Interviewer: What chemical problem does this site pose?

Designer: The target, a Micrococcaceae lipoprotein, presents helices where acidic side chains surround hydrophobic patches. A binder must cover those patches while accommodating the negative charge.

Interviewer: The target sequence is: MRVQKKLAVMSIGAAAIFGLTGCGTSLADSCEDFYEFDQEYATEIDRVMSTATSPDASDEDKAKAQDFVQEAREAFEEVVADAEDEEFLSSAGEIPPTYALFERFVEPDMTQEDQMELLQTGGMQSGLEAEAELIELCDAEIN

The starting minibinder, of 77 residues, is: IRLFFIEIIKRVKELYVTFEPDDRSVRSLFRRINRQAFIFSLLFDNGGANEELIEQWAKEFFKLVDQFFDRIKRFLQ

Predicted structure:
Amino acid sequence: MRVQKKLAVMSIGAAAIFGLTGCGTSLADSCEDFYEFDQEYATEIDRVMSTATSPDASDEDKAKAQDFVQEAREAFEEVVADAEDEEFLSSAGEIPPTYALFERFVEPDMTQEDQMELLQTGGMQSGLEAEAELIELCDAEIN
Amino acid sequence: IRLFFIEIIKRVKELYVTFEPDDRSVRSLFRRINRQAFIFSLLFDNGGANEELIEQWAKEFFKLVDQFFDRIKRFLQ
């Protein structure tokens, strides 16, 4: 009985015929989703964050930034939820928490001390590093 | 120090405008450089005395700048 188990492992060649391509969201498909997200959200995120952190920013400016960043975070959470590639997920999975920190950064009751404390957290730094890694991965995949 | 980073950002913007790269990775890097530069300006305005934090942030900024220059080279040829 146990001898047949060893032979069955050596017979895996036939099972490899059904390739994994198209079995879900490939790395290439996830990278396309990332670039579509980036095209749609990245510039406007930078604009609303800049407005909301200005010395002249109103509570309305901050609320608009929070709402837009939350919308972007939720959109990227769908990109992460659909992804199956482990290299993509390793970096991309850290991005939504970073956006949550951006949402906190522009809360109307945040003091400058609170904001500086957020900039000192490892979460903002690791999230920014994760974005750089994701861009490198997807450039290599899609070119 | 602050003027040095401003000059680097100016050079990055000049290259981006000059070559108008039709490359999604270059555009994404450009957007991230601008985001990091904005965070850096906040550090100088609110807490520039914290050298460790400035060094951590500057390391990521220069990493993105190096990636940008590496990618933009494809359009110099």

What kind of evidence do we have?

Designer: Every structure, gain, loss and unchanged result here is computed rather than measured.

Interviewer: What does S to A at position 28, in the binder's second helix, do?

Designer: It is predicted to be beneficial and becomes the current lead. Alanine gives up serine's hydrogen bond to target D38 but stays against target I135, while binder W57 gains contact with target L119. A nonpolar group may suit that isoleucine better.

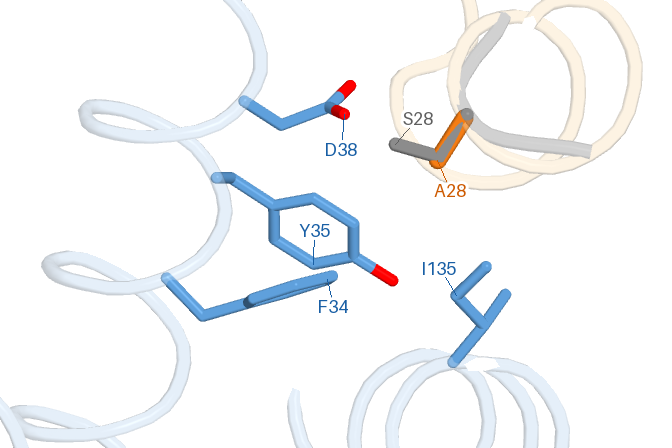
S to A at position 28, with the old side chain gray, the new one orange, and target residues, including D38 and I135, blue. The close-ups each come from a single predicted structure, whose polar contacts are dashed; the text counts only contacts that most of the models share.

Interviewer: And R to P at position 24, early in that helix?

Designer: Predicted binding is unchanged, so arginine stays. Proline loses the salt bridge to target E32 but still touches target Y35, suggesting that the bridge is dispensable.

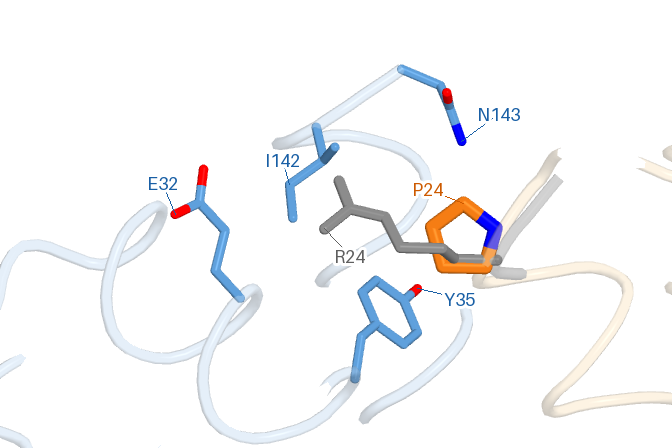
R to P at position 24, near target E32 and Y35.

Interviewer: Next door, S to Q at position 25?

Designer: That variant ranks far worse. Glutamine reaches target Y35 but loses serine's hydrogen bond to target D139. Contacts shift elsewhere too, so blaming that bond is an inference.

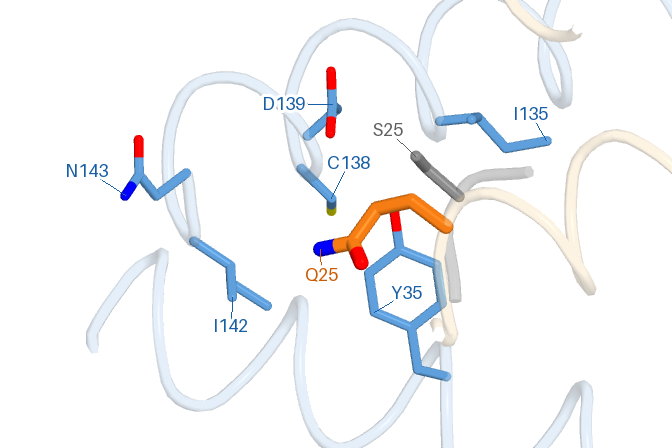
S to Q at position 25, near target Y35 and D139.

Interviewer: What about R to E at position 35, with Q to E at position 67 in the third helix?

Designer: The pair brings a large predicted loss, and the complex cannot be modelled reliably. Binder R35 normally forms salt bridges with target D46 and E131, while binder Q67 grazes target A132 and E136. Both glutamates probably face repulsion, though their effects cannot be separated.

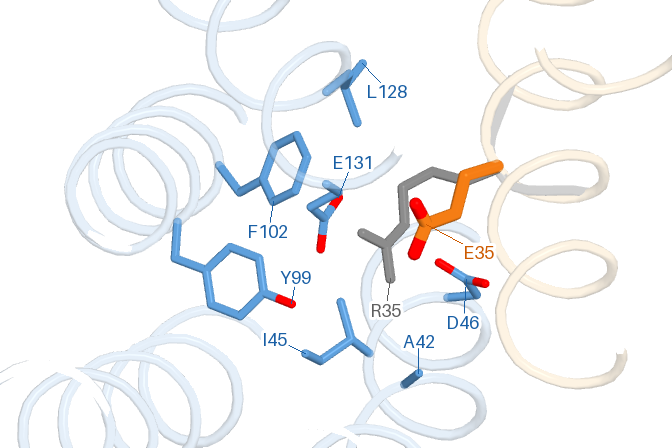
R to E at position 35, overlaid on the earlier design's pose, near target D46, F102 and E131.

Interviewer: Suppose we combine I to L at position 39 and Q to H at position 67?

Designer: Predicted binding is improved, and both enter the current lead. The old residues hardly reach the target. Leucine, on the second helix, now meets target F102 and L119. Histidine lies against target I135, E136 and D139, hydrogen-bonding to the last. Either closer fit could explain the gain.

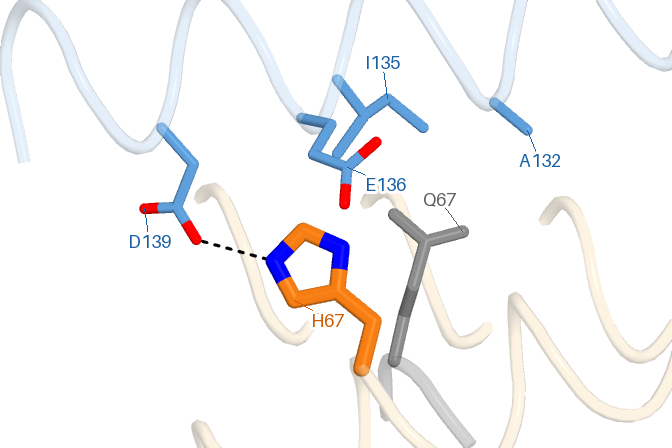
Q to H at position 67, near target I135, E136 and D139.

Interviewer: Further along the third helix, R to K at position 71?

Designer: It is predicted to be neutral and is not kept. Lysine loses contact with target N143 but preserves the salt bridge to target D139, so either positive side chain seems adequate.

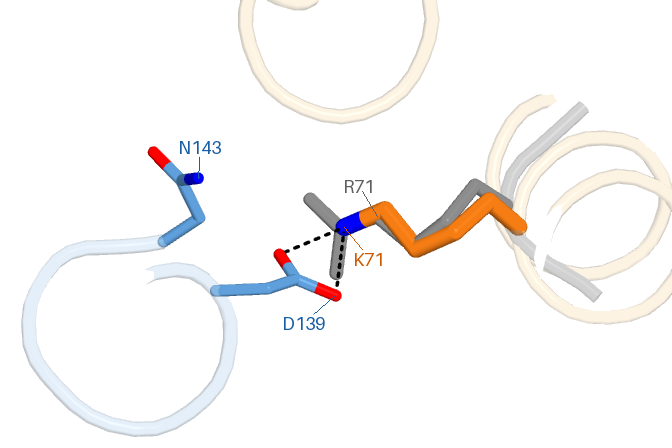
R to K at position 71, near target D139 and N143.

Interviewer: How does R to Y at position 24 fare?

Designer: It ranks about level with the current lead, which stands. Tyrosine keeps contact with target Y35 while dropping arginine's links to target E32, I142 and N143. As with proline, the charge looks optional.

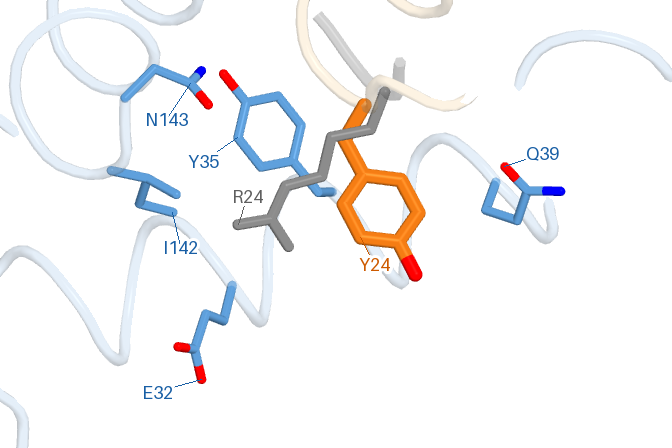
R to Y at position 24, near target E32, Y35 and N143.

Interviewer: And R to A at position 35 together with R to I at position 71?

Designer: Those changes are expected to reduce affinity. Alanine touches target L128 but gives up target F102 and the bridges to D46 and E131. Isoleucine only skims target D139. Removing charge pairs is the likely cost, though neither change is isolated.

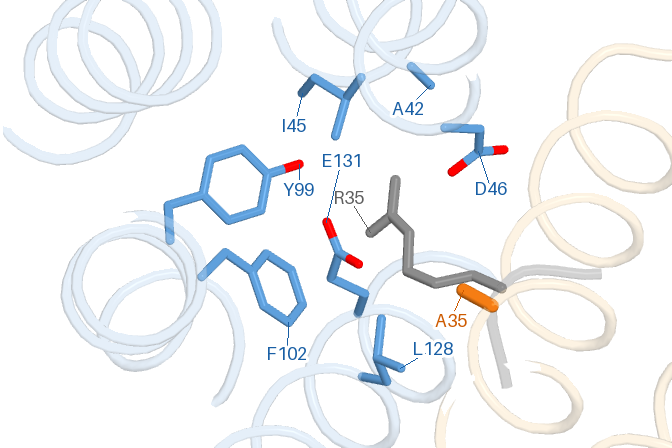
R to A at position 35, near target D46, L128 and E131.

Interviewer: What of E to D at position 60, in the third helix?

Designer: There is no clear predicted effect, so glutamate stays. The shorter aspartate no longer rests against target E129, yet its negative charge remains close, presumably leaving the repulsion unresolved.

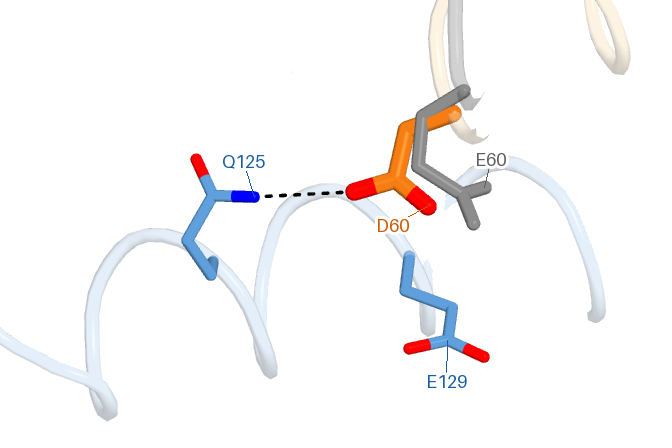
E to D at position 60, near target Q125 and E129.

Interviewer: What happens with S to D at position 25?

Designer: Predicted binding is sharply reduced. Aspartate gains a hydrogen bond to target N143, but replaces serine's bond to target D139 with a close approach of two negative charges, which is probably costly.

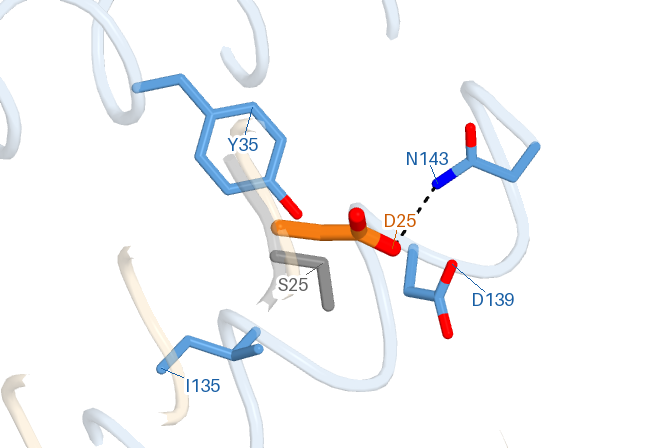
S to D at position 25, near target D139 and N143.

Interviewer: And S to W at position 25?

Designer: It ranks worse. Tryptophan spreads across target F34, Y35, C138, D139, I142 and N143 and bonds to the I142 backbone, so more contact is no guarantee. All three replacements lose the hydrogen bond to target D139, a likelier common cause than bulk, since the largest suffers least.

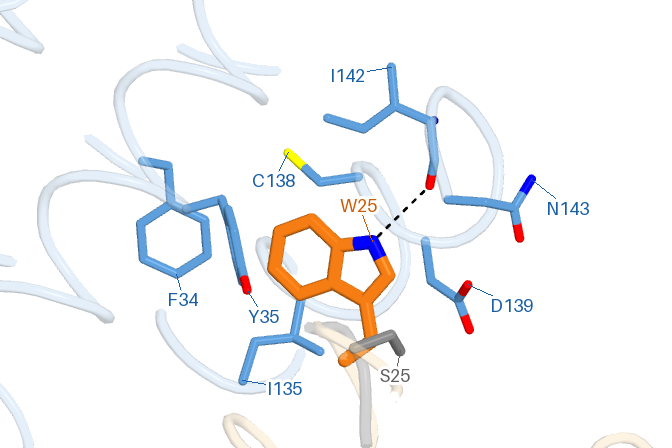
S to W at position 25, near target F34, Y35, D139 and I142.

Interviewer: At the interface's other end, L to R at position 42 with L to V at position 53?

Designer: Together they are predicted to be neutral, and neither is kept. Arginine still touches target F105 and adds a hydrogen bond to target Q115, while valine retains contact with target Q120. Binder G48 loses its backbone bond to that glutamine, perhaps offsetting the addition.

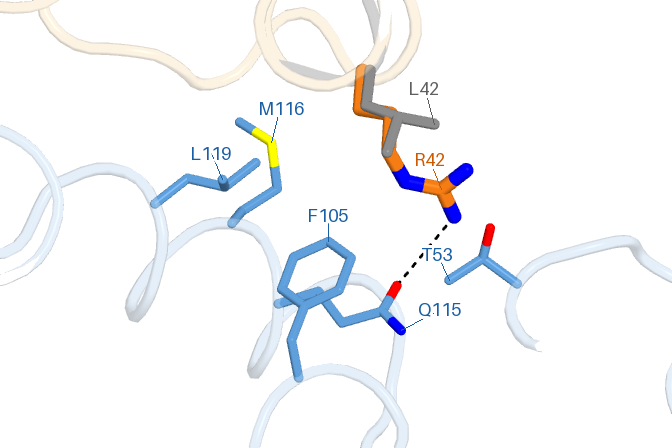
L to R at position 42, near target F105 and Q115.

Interviewer: How about R to K at position 31, in the second helix?

Designer: Predicted binding is essentially unchanged, and arginine remains. Lysine keeps contact with target A42 and the hydrogen bond to target T43, but loses the bridge to target D38. Binder R32 also pairs with that aspartate, which may cushion the loss.

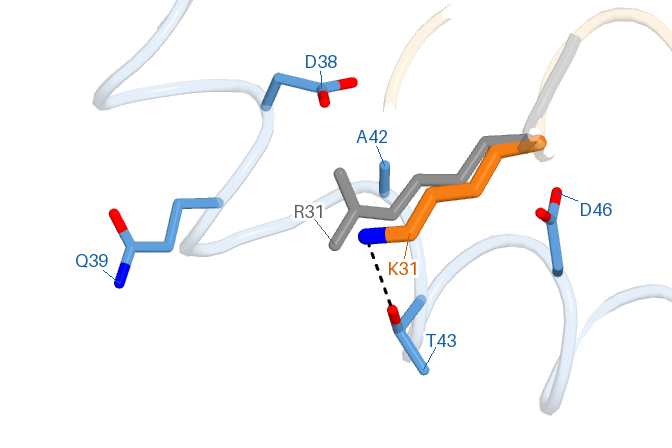
R to K at position 31, near target D38, A42 and T43.

Interviewer: And R to K at position 24 plus E to V at position 60?

Designer: This variant is expected to enhance affinity and becomes the current lead. Lysine retains the bridge to target E32 and contact with target Y35, losing target I142 and N143. Valine removes a negative charge beside target E129 and adds contact with target L128. Given the tolerance at position 24, valine is the more plausible cause, but no variant isolates it.

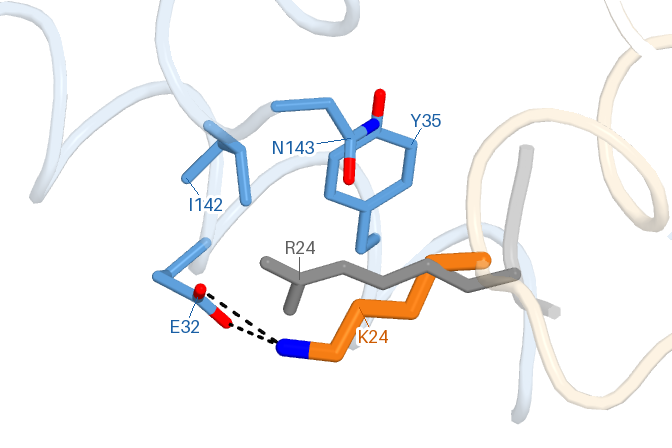
R to K at position 24, near target E32 and Y35.

Interviewer: What does L to F at position 29, in the second helix, do?

Designer: It is predicted to be deleterious. Both residues touch target I135, but with phenylalanine, binder H67 loses its own contact there and its hydrogen bond to target D139. The ring may crowd the histidine.

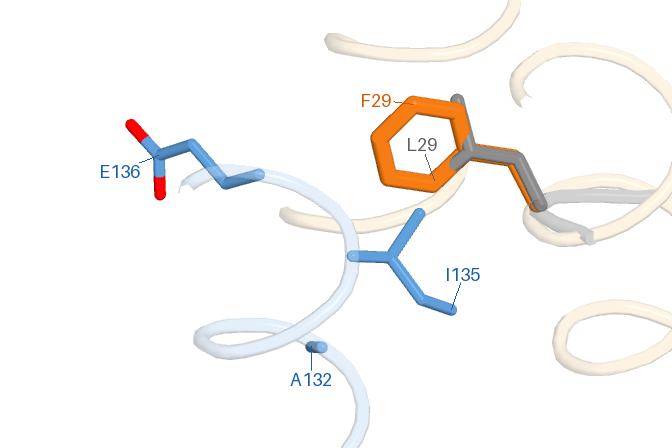
L to F at position 29, near target I135 and E136.

Interviewer: What if L to F at position 29 comes with K to R at position 63?

Designer: That also ranks worse than the current lead. On the third helix, arginine trades lysine's packing against target A132 and E133 for salt bridges to target E129, E133 and E136. Phenylalanine touches target I135 and E136, but binder H67 loses the same two interactions. The new bridges apparently cannot compensate.

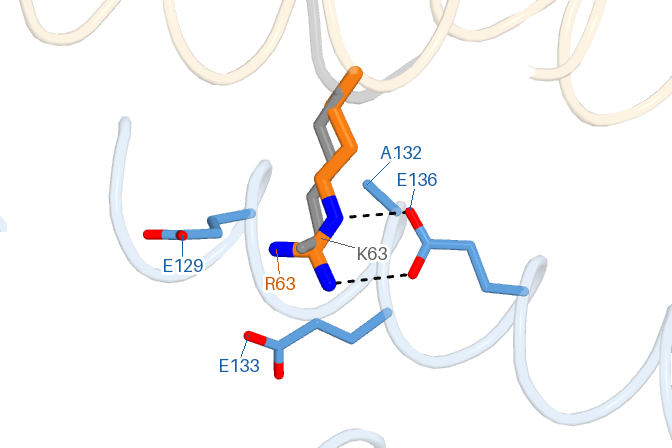
K to R at position 63, near target E129, E133 and E136.

Interviewer: Which design comes out best overall?

Designer: The one carrying K24, A28, L39, V60 and H67. It ranks far better than the start, with a confidently predicted interface. Its sequence is: IRLFFIEIIKRVKELYVTFEPDDKSVRALFRRINRQAFLFSLLFDNGGANEELIEQWAKVFFKLVDHFFDRIKRFLQ

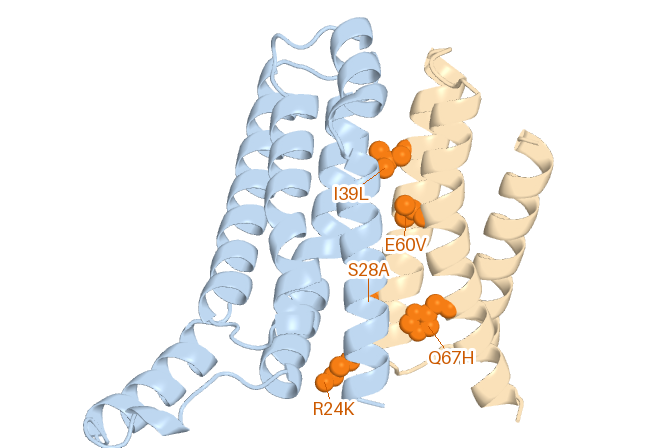
The final complex, with the target pale blue, the binder pale orange, and side chains that differ from the start as orange spheres.

Interviewer: So what does this target want from a binder?

Designer: The predictions favor positive side chains facing its acids: binder R31, R32 and R35 toward target D38, D46 and E131, and arginine or lysine at position 71 toward target D139. That aspartate also takes hydrogen bonds from binder S25 and H67.

They favor modest nonpolar residues, binder A28 and L29, against target I135, while binder F38, L42 and L43 cover the hydrophobic patch further along. Binder L39, V60 and H67 are supported only as parts of paired changes, and position 24 is permissive.

They disfavor replacing binder S25, putting phenylalanine at position 29, stripping the charges from positions 35 and 71 together, and adding acids opposite the target's own.